Designing a nanobody against a bacterial nucleotidyl transferase domain

A proline set in a helix among phenylalanines is the landmark of this site on a bacterial polymerase nucleotidyl transferase domain-containing protein. All structures and binding changes here come from computer modelling, not measurement.

Target: MKQASSLGKSRPKVSVLDFTFDEIREFLAAGLKNRNVEKAYIAGSVASGGAGAWSDIDLVVIKKTATPFPERPFEFVGLFDLGVPLDILVYTPEEIARMDANPTAFWRDVQKKWVRIV

Starting nanobody: QVQLVESGGGVVQPGRSLRLSCAASGSIDNIYSMGWYRQAPGKQRELVASISADDGSTNYADSVKGRFTISRDNSKNTMYLQMNSLKPEDTAVYYCYAYHVYYEGDIEVGNSFYWGQGTQVTVSS

The two are predicted to dock like this:
């Protein structure tokens, strides 16, 4: 959950820095269990080791689904219980194949140092 | 960035009403949907109500249908949850959310949930 900062505090009450990488990985993997997730990755600064106090967890999930892209993350809202900001991108295998064939700068960057967790 | 501030929570007797407000500020032009979740102690966060920015359509959890009404005042960038006929089971921290989707060309490349800090609703018998 991204907490609203009202006064420009120097760090949030709950931060990625309050957890080890393994604690984050285990929490996310448990929340993805039994949801037909084919693969999942932690990306961004948490995966690369450059996270600061205000960093988000970037989670990429690959699963077959007929759900439109904007609706897909609602299945995983329970993951916000960790209390850390979380960006959840859910792609189908077909979408991944298309992005791999013609990657944008976004797709190239997200894959650079990501870590598979499912 | 979007900032969300809830207000209107409190302690009330069963059968009474409360009205929650969620004031949104910041970059609100690309909101896909807004709504309310709640979380009781020891329970998972659950959807209470949502409203689509697109067409204003609403959705409600079965446990609140007929008792709660979500609405939005676009002139004030404020969303409301009218909670009637409150029950002890409605006791929870209520969170408003705003949900953005971002595109790069035709490809959806990101999304953001923005959450308020929560407001406590307690219905004591």

That proline is the target's P70, near F69, P73, F74, V77 and F80. Mutations are always in the nanobody, numbered sequentially rather than by an antibody scheme. Each round builds on the current lead, the best design so far, which stays unless replaced.

What do Y97M, Y99F, V109T and F113L do together? Prediction: a large loss. The model cannot place this variant reliably, so no single cause emerges. All the original side chains rest on target phenylalanines, and Y99 also hydrogen-bonds to the target's P70 backbone.

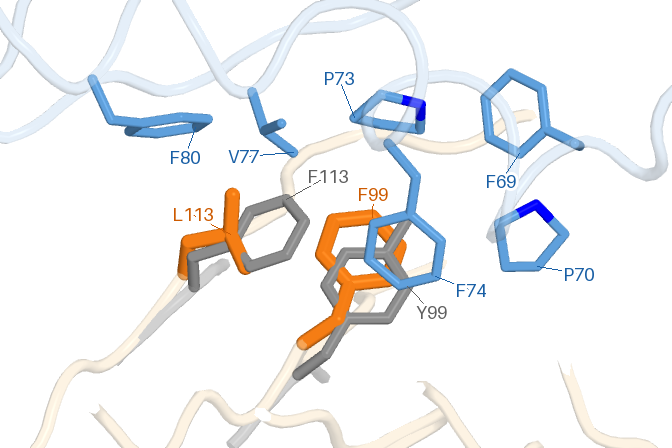
F113L and Y99F near the target's P70, P73, F74 and F80, with old side chains gray, new ones orange and target residues blue. These views use one predicted model apiece and draw its polar contacts as dashes; the text goes by what most predictions agree on, which may be fewer bonds.

How do Y32Q and V109Y fare? Prediction: much weaker binding. In the lead, Y32 meets the target's P70 and E71, while V109 lies against its F106. The variant's position is too uncertain to show which change matters.

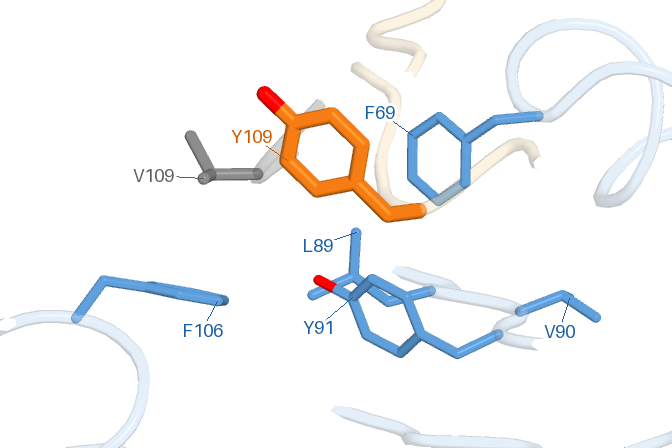
V109Y, overlaid on the lead's pose, near the target's L89, Y91 and F106.

What about S112Y alone? Prediction: essentially no change. Serine only grazes the target's D87, and tyrosine merely brushes D56 as well. The extra bulk apparently finds little to hold.

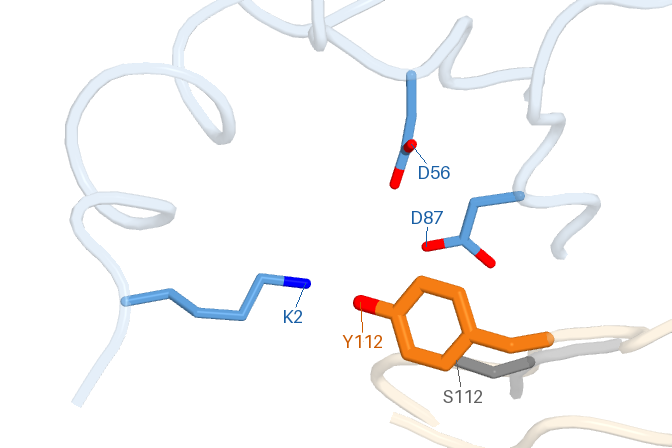
S112Y beside the target's K2, D56 and D87.

What follows from Y97W, V101F, S112G and F113L? Prediction: a large loss. Side chains grow against the target's F74 and P70, while the ring covering its P73 and F80 disappears. With no dependable complex, these effects cannot be separated.

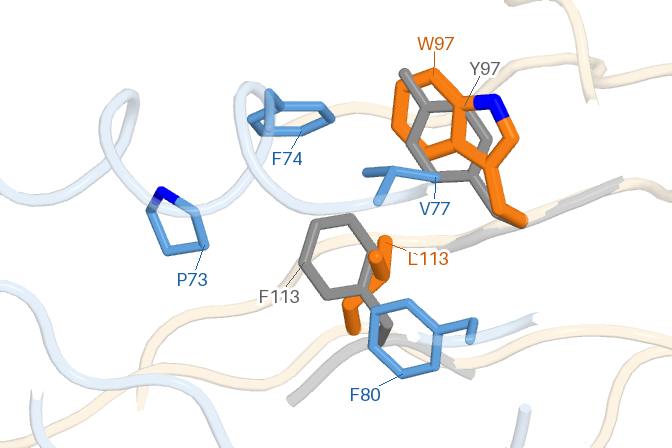
F113L and Y97W, overlaid on the lead's pose, near the target's P73, F74 and F80.

What does Y99Q do? Prediction: it binds more tightly and becomes the current lead. In this CDR3 position, glutamine keeps the hydrogen bond to the target's P70 backbone but gives up tyrosine's ring packing. The nanobody's N111 switches from the backbone of the target's I88 to those of F69 and P70, and settles against P73. The slimmer residue probably makes room for it.

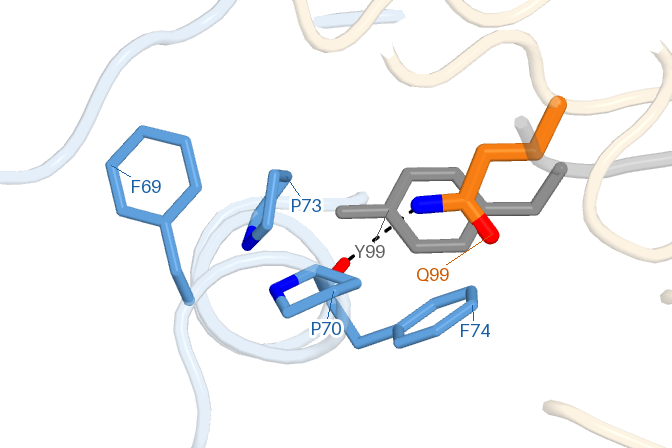
Y99Q with the target's F69, P70, P73 and F74.

How does pairing N111K with F113S turn out? Prediction: far weaker binding. No trustworthy pose emerges. Lysine replaces the amide that bonds to the target's backbone, and serine removes a hydrophobic ring, so either could be costly.

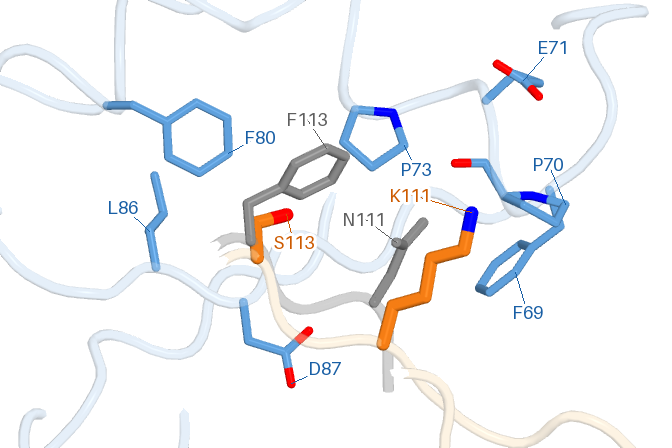
N111K and F113S, overlaid on the lead's pose, near the target's F69, P70, P73 and F80.

What does V109Y do by itself? Prediction: it binds more weakly. Tyrosine lies against the target's F106 just as valine does, so the contacts leave the loss unexplained.

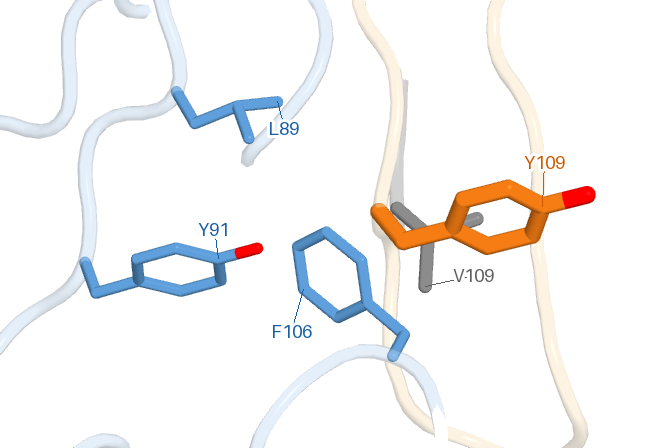
V109Y with the target's L89, Y91 and F106.

What happens with Q99L and F113Y? Prediction: a large loss. The binding arrangement becomes uncertain. Leucine has no side-chain donor for the target's P70 backbone, and tyrosine brings a hydroxyl to the nonpolar patch around its F80.

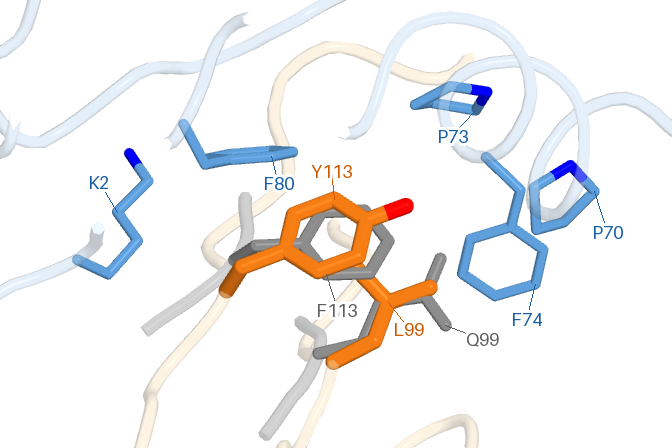
F113Y and Q99L near the target's P70, P73, F74 and F80.

And V109F with N111W? Prediction: binding is much weaker. The model settles on no convincing complex. Both side chains grow, and tryptophan is unlikely to reproduce asparagine's bonds to the target's F69 and P70.

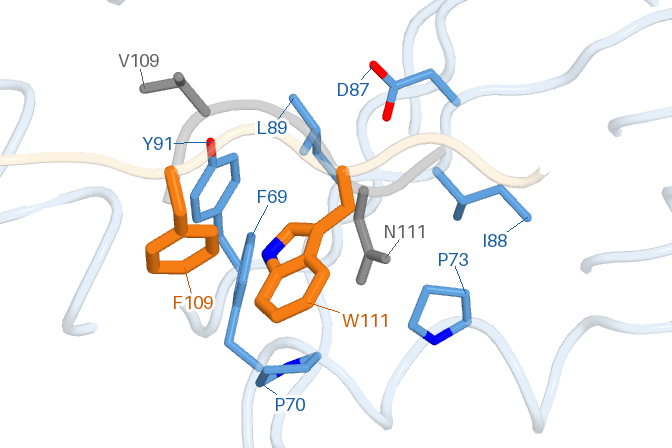
N111W and V109F, overlaid on the lead's pose, near the target's F69, P70, P73 and Y91.

What comes of Q99Y with V101I? Prediction: a loss. Isoleucine keeps valine's contact with the target's P70. Tyrosine regains its packing on P70, P73 and F74, but the nanobody's N111 loses its bonds to F69 and P70. This supports the idea that the ring crowds out the asparagine.

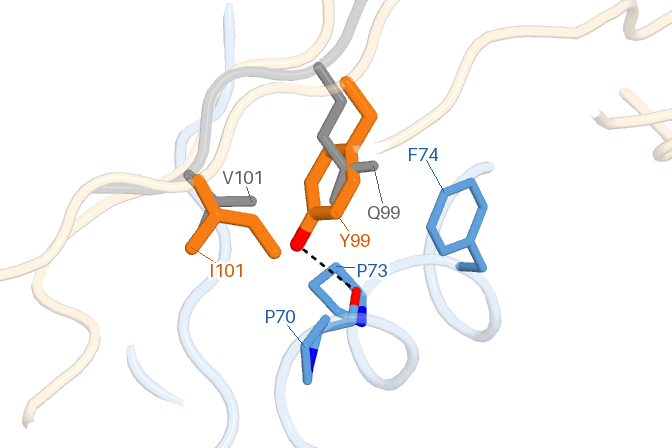
Q99Y and V101I beside the target's P70, P73 and F74.

How do Y32L, E104Q, V109I and F113T fare? Prediction: far weaker binding. The changes span the site, from the target's P70 and F80 to its T104 and F106. Without a credible pose, none can be singled out.

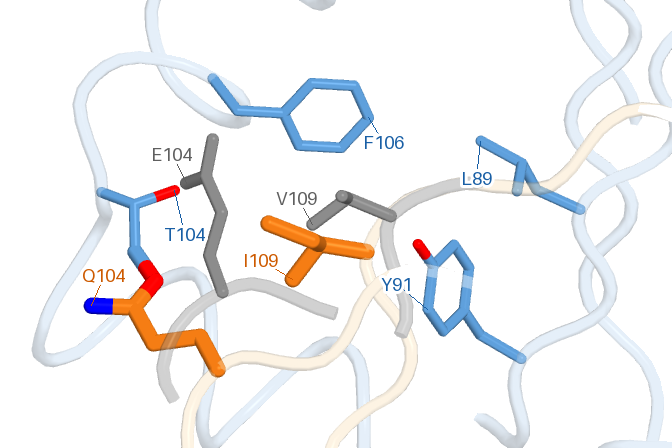
V109I and E104Q near the target's Y91, T104 and F106.

What is the effect of N111Q? Prediction: a large loss. Glutamine has the same amide one carbon farther out, yet the model can no longer position the nanobody with confidence. Bonding to the target's F69 and P70 backbone seems to require asparagine's exact reach.

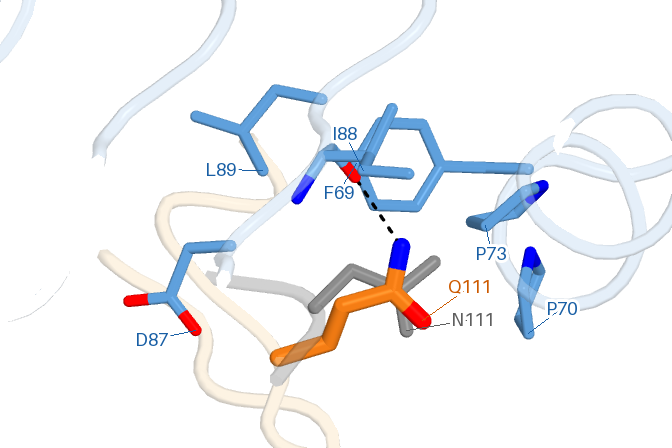
N111Q near the target's F69, P70, P73 and D87.

What do S52K and G110D bring? Prediction: much tighter binding, and both pass into the current lead. In CDR2, serine has no lasting target contact, whereas lysine forms a salt bridge with the target's E71, which the nanobody's Y32 now also hydrogen-bonds. D110 puts a negative charge near the target's D87, where glycine made only light contact. Lysine is the likelier source of the gain, though neither mutation is tested alone.

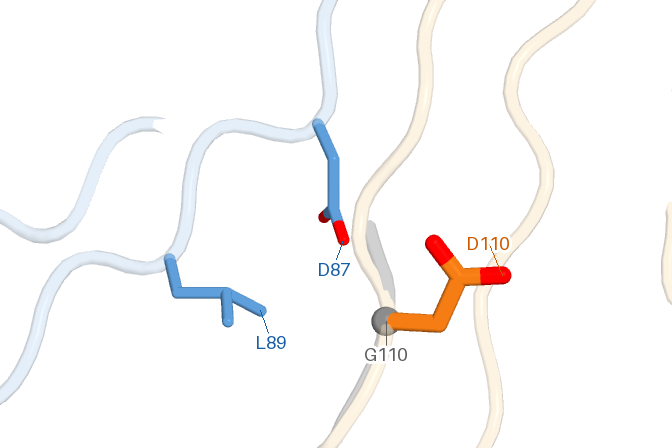
G110D beside the target's D87 and L89.

What about E108P, D110G, S112R and F113I? Prediction: a gain, and the current lead adopts all four. Proline keeps the contacts with the target's F69 and Y91 while removing a negative charge near its E95. Glycine ends the like-charge pairing with the target's D87, and arginine adds a salt bridge to it. Isoleucine still covers the target's P73, F74 and F80. Better charge matching is a plausible explanation, but the credit cannot be divided.

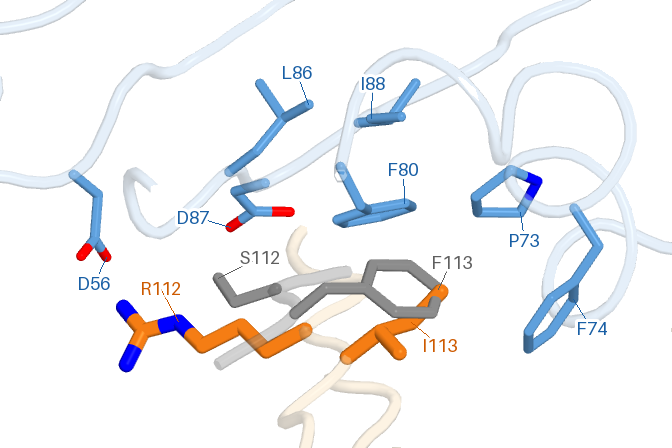
F113I and S112R with the target's P73, F74, F80 and D87.

What results from V101L, V109F, G110D and I113T? Prediction: it binds much more weakly. Leucine and phenylalanine keep their predecessors' partners. Aspartate again brings like charge near the target's D87, and the smaller, polar threonine loses touch with its P73. Both may contribute.

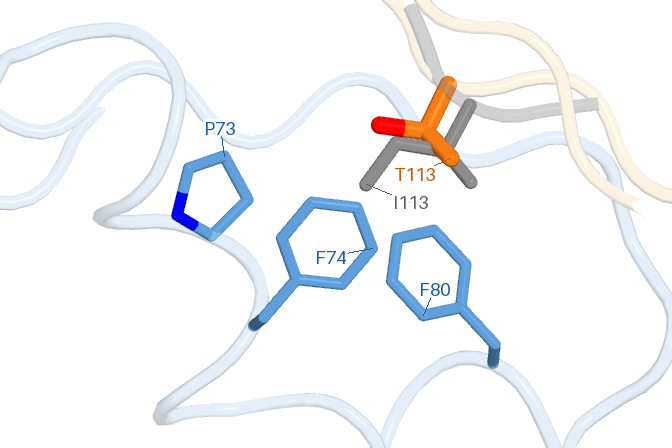
I113T with the target's P73, F74 and F80.

How do Y97D and N111H fare? Prediction: a large loss. Aspartate scarcely reaches the target's F74, where tyrosine packed. Histidine bonds to the target's P70 backbone but no longer to F69 or D87, and the nanobody's Q99 loses its own bond to P70. Packing and hydrogen bonding both appear to suffer.

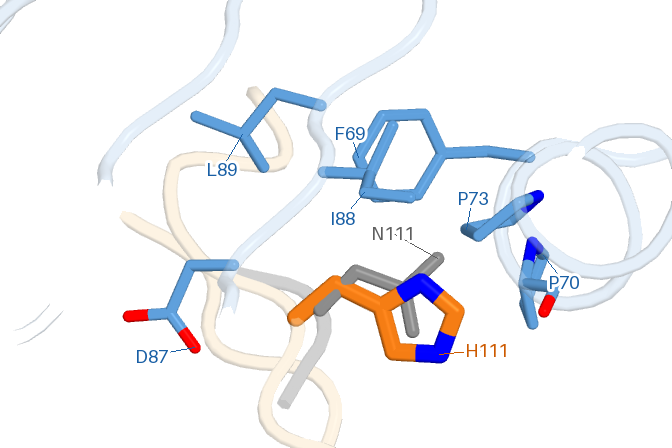
N111H near the target's F69, P70, P73 and D87.

What do Q99Y, V109A, R112H and I113L do? Prediction: much weaker binding. With tyrosine at 99, the nanobody's N111 again loses its bonds to the target's F69 and P70. Alanine hardly reaches the target's F106, histidine trades the D87 salt bridge for a hydrogen bond, and leucine slips off P73. These setbacks probably add up.

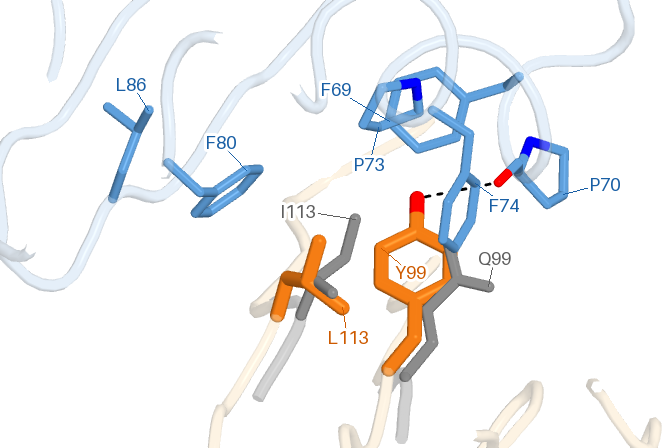
Q99Y and I113L near the target's P70, P73, F74 and F80.

The best design overall carries S52K, Y99Q, E108P, S112R and F113I. It is predicted to bind much more tightly than the start, with a confidently modelled interface.

Final nanobody: QVQLVESGGGVVQPGRSLRLSCAASGSIDNIYSMGWYRQAPGKQRELVASIKADDGSTNYADSVKGRFTISRDNSKNTMYLQMNSLKPEDTAVYYCYAQHVYYEGDIPVGNRIYWGQGTQVTVSS

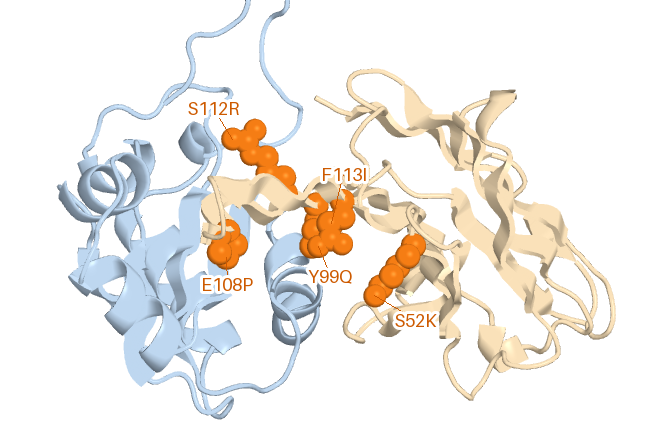
The final complex, with the target pale blue, the nanobody pale orange and side chains that differ from the start as orange spheres.

Against this target, the predictions favor compact hydrogen-bond donors at the backbone of F69 and P70: the nanobody's N111, with Q99 beside it. Around them, they favor hydrophobic cover, with the nanobody's Y97 on F74, I113 on P73, F74 and F80, W115 on V77 and F80, and V109 on F106. The target's acidic E71, D81 and D87 pair with the nanobody's K52, R45 and R112, although these salt bridges are never tested singly.

The clearest things to avoid are lengthening N111 and placing tyrosine at 99 or 109. Mixed variants also suggest, less firmly, keeping polar side chains out of position 113 and negative charge away from the target's D87.